Mutating a nanobody against a ComFB family protein

The target was a late competence development ComFB family protein from Piscirickettsia, possibly just one domain of it, and the binder was a 126-residue nanobody. All structures and binding effects here were predicted by computer, and none was measured in an experiment.

Target sequence: MDTVYLPYTDEDLENLAIQLVYQEIDEIIKHQLEDFCHCKVCIQDIAAIALNHIPPIYQTSCIEKAKTLAKQGGQLKKLARIEVLKAIRKVKINSHCLDLRQDSMQT

Starting nanobody: QVQLVESGGGLVQAGDSLRLSCAASGRTDKYINIGWFRQALGKEREFVAVITGINGNTYYTDSVKGRFTISRDNAKNTVYLQMNSLKPEDTAVYYCARTDWSGPDALRRASKYSYWGQGTQVTVSS

Predicted structure:
Amino acid sequence: MDTVYLPYTDEDLENLAIQLVYQEIDEIIKHQLEDFCHCKVCIQDIAAIALNHIPPIYQTSCIEKAKTLAKQGGQLKKLARIEVLKAIRKVKINSHCLDLRQDSMQT
Amino acid sequence: QVQLVESGGGLVQAGDSLRLSCAASGRTDKYINIGWFRQALGKEREFVAVITGINGNTYYTDSVKGRFTISRDNAKNTVYLQMNSLKPEDTAVYYCARTDWSGPDALRRASKYSYWGQGTQVTVSS
């Protein structure tokens, strides 16, 4: 795997949609709204699918991030919930955590 | 890698209390849910209780509500099942298990649990 040598690939350049997607996944888990696997692979698949349907919101300044959340946060949260629920349904069909483990309960 | 070890089982009389412990080793992500199941002789393994990792919510099968309490000590990486007012029908091998699943059906289904302890016998005499 090739290494990125640029010294300014850091967390300050971020897509705010990522934060919103993970927040919605947390809420679904906390409130038991859907049956799904939330291992690392399943969560990353859910997040990737949802993010591909949400317009990216790249920003680099804390002030701009706060302005965006204050202005559009409610609508972005609603979109994130919708896309996360759709993504959960897709990943549930192909979950790697389900079928291979039924026979291993006894061993 | 991941191991679950139950302890605290034994022989008691109806009305007595017991506390089971489930010591976990390995990964302790906050999303890991730990549950207790039991299997009486000649019966299928049934759900007893679960505690969620993300927020510590607890859920119980109806026959144990008000009598059993599941709790977690994160410092010891241990989950407890406090069993009060024990009845002969509580006699079973008790298993702790962990799952990466959540949801109103998945948390109660043995098939969604990927790691299991070896079990501890609880016998309640009349």

Residues are numbered sequentially along each chain, without an antibody numbering scheme. The starting design sat across a target helix bearing Asp26, Ile29 and Lys30 and the loop that follows it, from Gln32 to Cys39. Binder Tyr31 in CDR1 and Ile54 in CDR2 rested against the helix. CDR3 ran along the loop, making backbone hydrogen bonds and laying Trp101 on the target's Asp35, Phe36 and Cys37.

A script chose the mutations. Each candidate was built on the baseline, meaning the best design so far, and compared with it.

1. The first candidate combined Y31S in CDR1 with S114L in CDR3. Tyr31 had hydrogen-bonded to target Asp26 and packed against Ile29 and His38, while Ser114 lay against target Arg101. The modelled interaction became much weaker, and both mutations were dropped. Ser31 only grazed His38, Leu114 settled on target Leu100, and contacts elsewhere were lost, including binder Ile54 with target Asp26. Serine was probably too short to span helix and loop, though either mutation could have contributed.

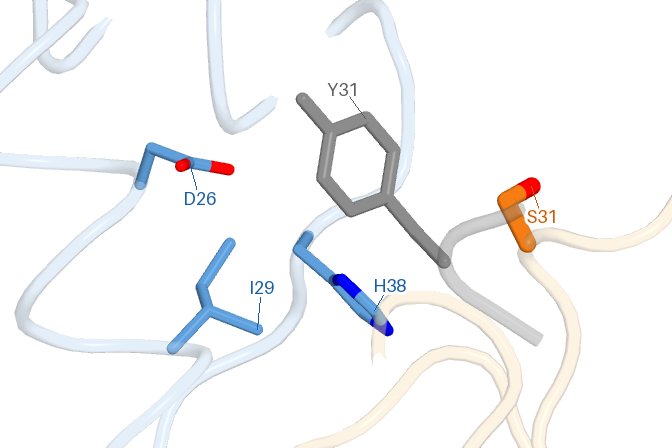
Y31S beside target Asp26, Ile29 and His38, with the old side chain in gray, the new one in orange and target residues in blue. Throughout, dashed lines are the polar contacts of just the one model drawn; the discussion ignores those that don't recur across predictions.

2. Y31F removed just the hydroxyl from the tyrosine that touched target Asp26, Ile29 and His38. This candidate was inferior by the score. Phe31 still packed against His38, but lost the Asp26 hydrogen bond and the Ile29 contact. The hydroxyl seemed to anchor the ring to the helix by donating a hydrogen bond to the aspartate.

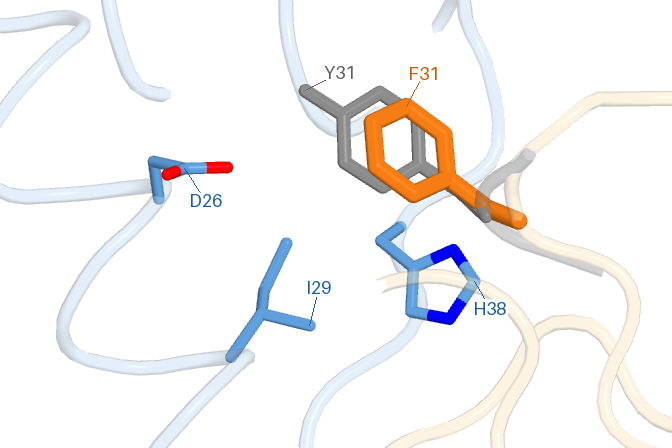
Y31F with target Asp26, Ile29 and His38.

3. A106S added a hydroxyl to a CDR3 alanine that packed against target Asp35 and hydrogen-bonded to it through the backbone. The result was a better predicted binder, and it became the baseline. Ser106 kept both contacts and added a side-chain hydrogen bond to Asp35, although framework Trp116 lost touch with target Met105. A small donor next to a carboxylate plausibly explained the gain.

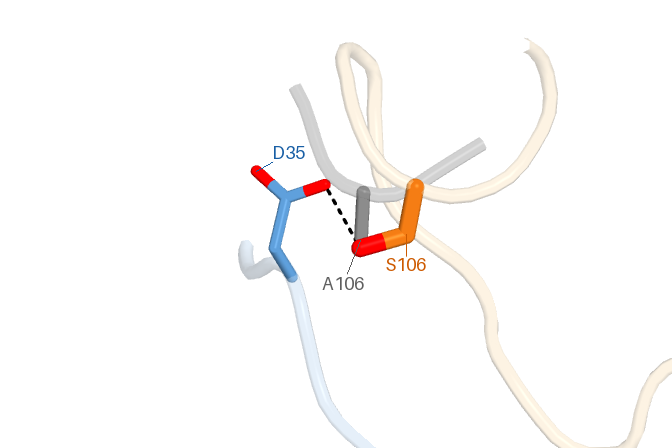
A106S next to target Asp35.

4. In CDR2, N57Y put a large aromatic side chain in place of an asparagine that only brushed target Lys30. The score placed it far below the baseline. Tyr57 hydrogen-bonded to target His31 and packed against His31 and Gln32, and its neighbours gained contacts too. However, binder Ile54 came away from Asp26 and Ile29, and binder Tyr31 from Ile43. The ring may have shifted the nanobody, trading valuable packing for less useful contacts.

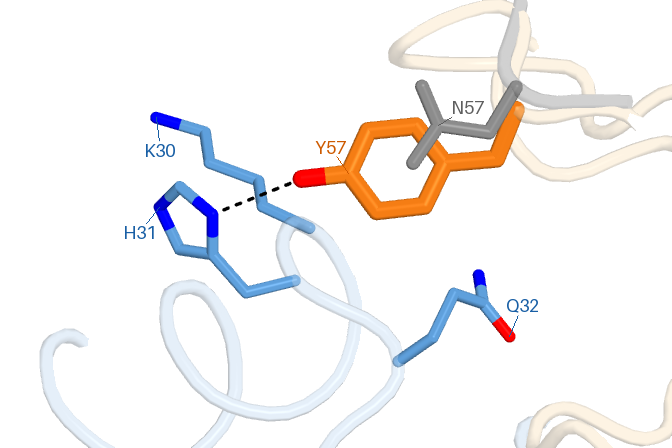
N57Y with target Lys30, His31 and Gln32, the old binder overlaid on the new pose.

5. K112Y replaced a CDR3 lysine that lay against target Leu100 in the baseline and Leu98 in the starting design. A much poorer predicted binder resulted. Tyr112 found no lasting contact. Farther off, binder Lys30 lost a salt bridge to target Asp26, and Tyr31 lost its packing on Ile29 and Ile43. The flexible lysine may have fitted where a rigid ring could not, disturbing the whole pose when replaced.

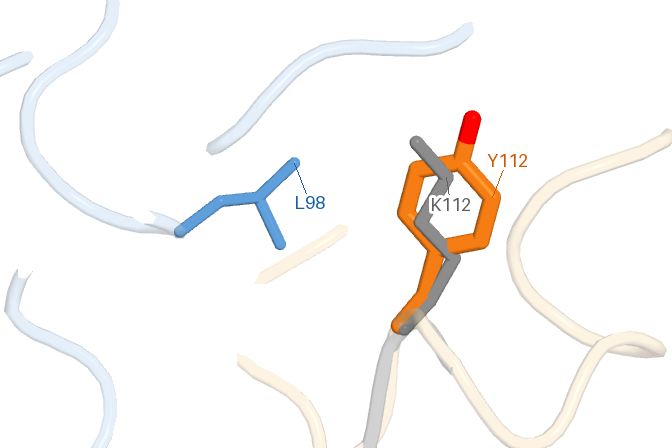
K112Y near target Leu98, the old binder overlaid on the new pose.

6. S106D and S111N were tried together in CDR3. Ser106 had packed against and hydrogen-bonded to target Asp35, whereas Ser111 had no consistent partner. The modelled interaction weakened sharply, and the nanobody could no longer be placed with confidence. Repulsion between Asp106 and the target's Asp35 was a likely cause, but S111N was never tested separately.

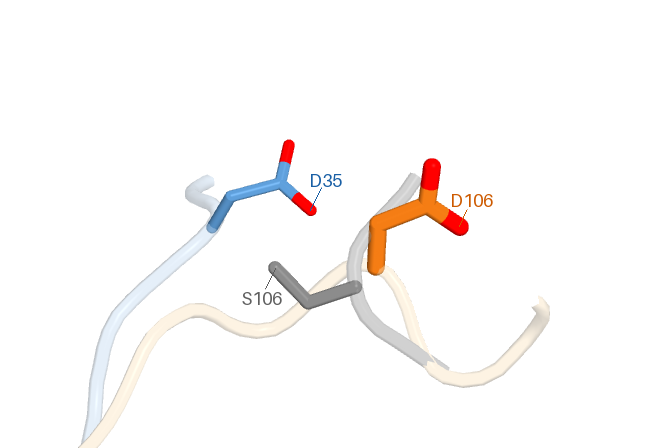
S106D beside target Asp35, the variant overlaid on the earlier design's pose.

7. P104N changed the CDR3 proline resting on target Gln32 and Asp35. By the score, it was inferior to the baseline. Asn104 made only glancing contact with those residues. Proline offers a compact packing surface and restricts the backbone, and the more flexible, polar asparagine probably gave up both advantages.

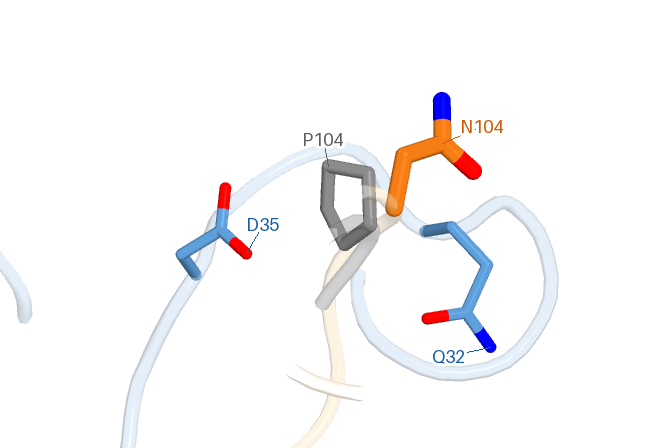
P104N with target Gln32 and Asp35.

8. S106V put a branched, nonpolar side chain in place of the serine bonded to target Asp35. Predicted binding fell steeply. Val106 still packed against Asp35, but both the side-chain and backbone hydrogen bonds disappeared, while binder Asn55 gained one to the backbone of target Lys30. Since alanine had kept the backbone bond without a hydroxyl, valine's bulk was the likelier problem.

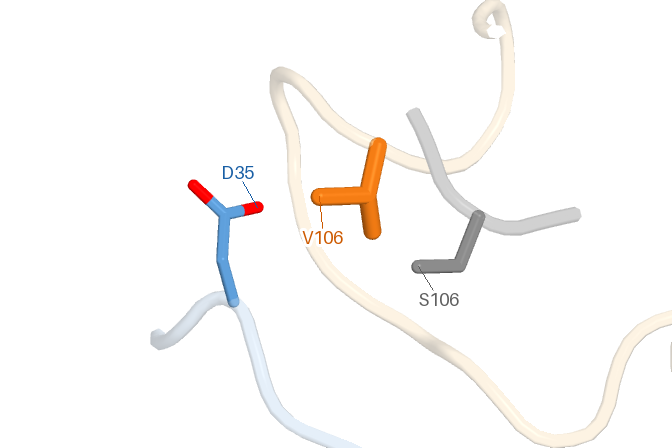
S106V next to target Asp35.

9. Y31Q exchanged the CDR1 tyrosine for glutamine. In the baseline, Tyr31 hydrogen-bonded to target Asp26 and packed against Asp26, Ile29, His38 and Ile43. The candidate proved far inferior by the score, and no reliable pose emerged. Glutamine can donate hydrogen bonds, but it presumably lacked the reach and broad ring face needed among these residues.

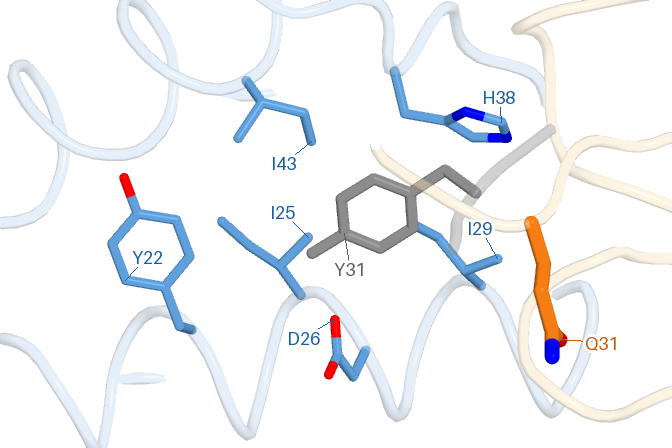
Y31Q among target Tyr22, Ile25, Asp26, Ile29, His38 and Ile43, the variant overlaid on the earlier design's pose.

10. R27H and Y31H introduced histidines into CDR1. Arg27 had only skimmed target Lys40, while Tyr31 held its place between the helix and His38. This was a much poorer predicted binder, with an uncertain placement on the target. Histidine's smaller, more polar ring may have been unable to stand in for tyrosine, which would fit the other changes at position 31, though R27H could share the blame.

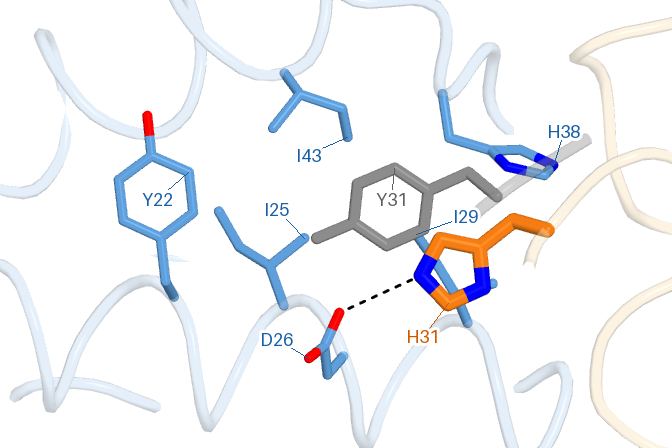
Y31H among target Tyr22, Ile25, Asp26, Ile29, His38 and Ile43.

11. K30E reversed a charge in CDR1, and S106A restored the original alanine in CDR3. Binder Lys30 had formed a salt bridge with target Asp26, and Ser106 had bonded to Asp35. Together they made the modelled interaction much weaker. Glu30 had no stable partner, and Ala106 lost the side-chain hydrogen bond. Binder Asn33 gained a bond to target His38, but Tyr31 left Ile43 and Ile54 left Asp26. An acid facing Asp26 probably added to the cost of undoing the serine.

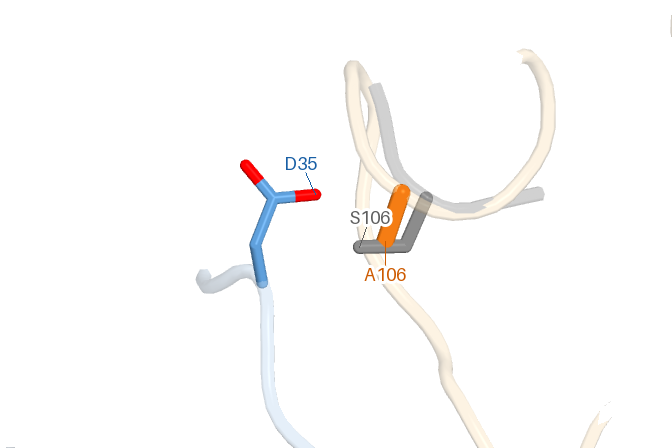
S106A beside target Asp35.

12. D105E and R109K were charge-preserving swaps in CDR3. Asp105 had made a backbone hydrogen bond to target Asp35 while holding its own negative charge close by, and Arg109 had no regular contact. The score was essentially unchanged, so the baseline stayed. Glu105 kept both the bond and the nearby like charge, and Lys109 remained unengaged. A bond made by the backbone apparently cared little about side-chain length.

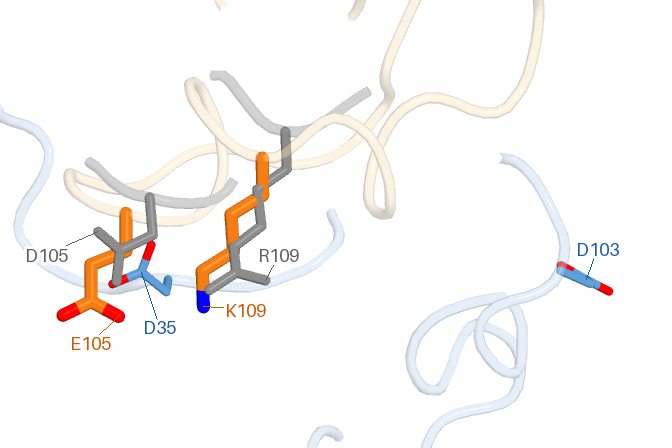
D105E and R109K, with target Asp35 and Asp103.

13. R27G removed the CDR1 side chain that lightly touched target Lys40. It gave a poorer predicted binder. Gly27 had no persistent contact, but losing so faint a touch hardly explained the result. Glycine may have loosened CDR1, or the positive charge may have helped at a distance.

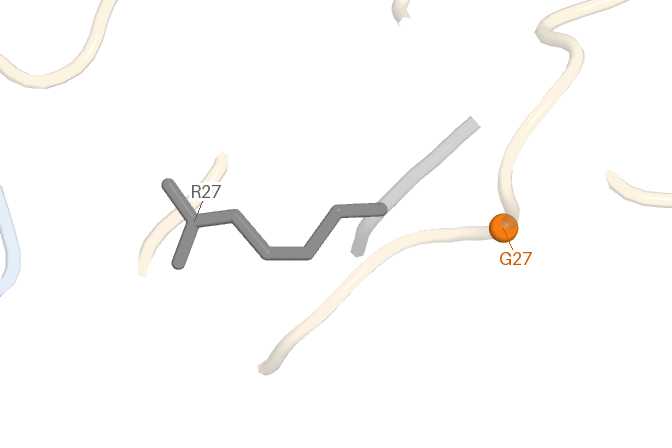
R27G, the old binder overlaid on the new pose, with no target residue close enough to draw.

14. S102N was paired with S106A in CDR3. Ser102 had bonded backbone to backbone with target Phe36 and used both backbone and side chain to bond to His38, while Ser106 engaged Asp35. The pair was far inferior by the score and yielded no trustworthy pose. Alanine at 106 had been compatible with the starting pose, so suspicion fell on asparagine crowding the closely fitted loop, although it was not tested alone.

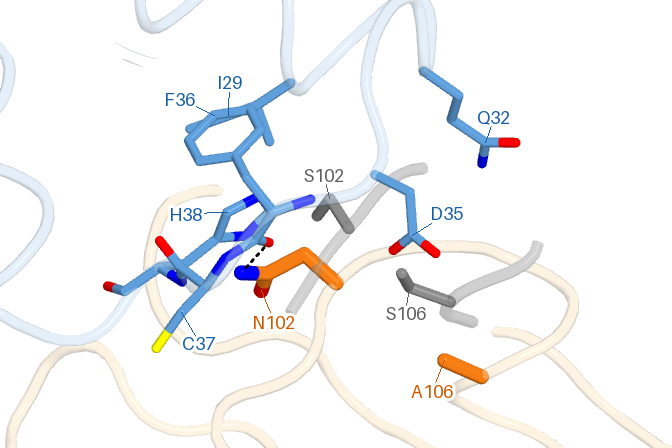
S102N and S106A with target Ile29, Gln32, Asp35, Phe36, Cys37 and His38.

15. D100S was combined with S106A, again in CDR3. Binder Asp100 had hydrogen-bonded through its backbone to target His38 and packed against Cys39, and Ser106 had bonded to Asp35. The modelled interaction grew stronger, and this candidate became the baseline. Ser100 kept the aspartate's contacts, while Ala106 gave up the side-chain bond to Asp35. With alanine restored, only D100S separated this design from the start, so the gain could be traced to it. The contacts did not show why. Removing a negative charge near target Asp99, or avoiding the cost of partly burying one, might have helped.

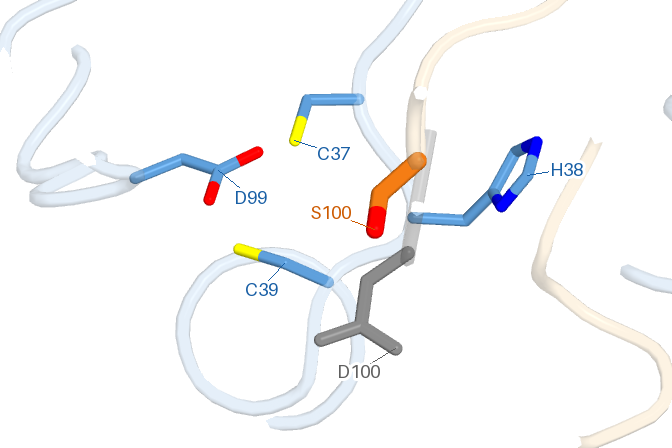
D100S with target Cys37, His38, Cys39 and Asp99.

16. L107S and Y113F altered CDR3 residues with little direct role at the interface. Leu107 had grazed target Gln32, and Tyr113 had no steady partner. Predicted binding weakened, and neither mutation was kept. Their contacts stayed much the same, and binder Ser114 gained packing against target Asp99, so the interface offered no clear explanation. One or both original residues may have supported the shape of CDR3.

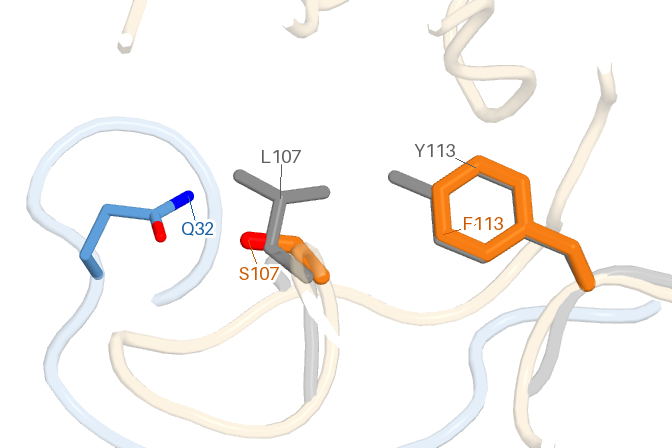
L107S and Y113F, with target Gln32.

The best design overall was candidate 15, which differed from the start by D100S alone. It was far superior to the starting design by the score, and its interface was predicted with confidence.

Final nanobody: QVQLVESGGGLVQAGDSLRLSCAASGRTDKYINIGWFRQALGKEREFVAVITGINGNTYYTDSVKGRFTISRDNAKNTVYLQMNSLKPEDTAVYYCARTSWSGPDALRRASKYSYWGQGTQVTVSS

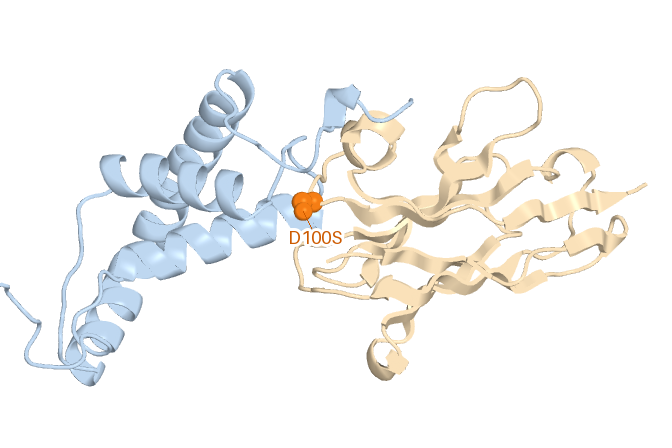
The final complex, with the target in pale blue, the binder in pale orange and the side chain that differs from the start as orange spheres.

Against the target's helix, the predictions favored tyrosine at binder position 31, its hydroxyl bonded to Asp26 and its ring against Ile29, His38 and Ile43. Beside it, the best design had Lys30 pairing with Asp26 and nonpolar Ile54 covering the helix. Against the target's loop, they favored a close-fitting CDR3 making backbone hydrogen bonds to Gln32, Asp35, Phe36 and His38. That meant small, neutral serines at 100 and 102 around the untested Trp101, proline at 104, and alanine or serine at 106. Serine at 106 helped alongside Asp100 but was never tried with Ser100, and position 105 appeared to accept either acid.

The predictions argued against extra bulk at 106 and probably 102, tyrosine at 57 or 112, and glycine at 27. They also suggested keeping new negative charges away from the target's Asp26 and Asp35, although that evidence came from paired mutations. Above all, they favored holding the helix and loop together, since new contacts at the edge did not make up for loosening that grip.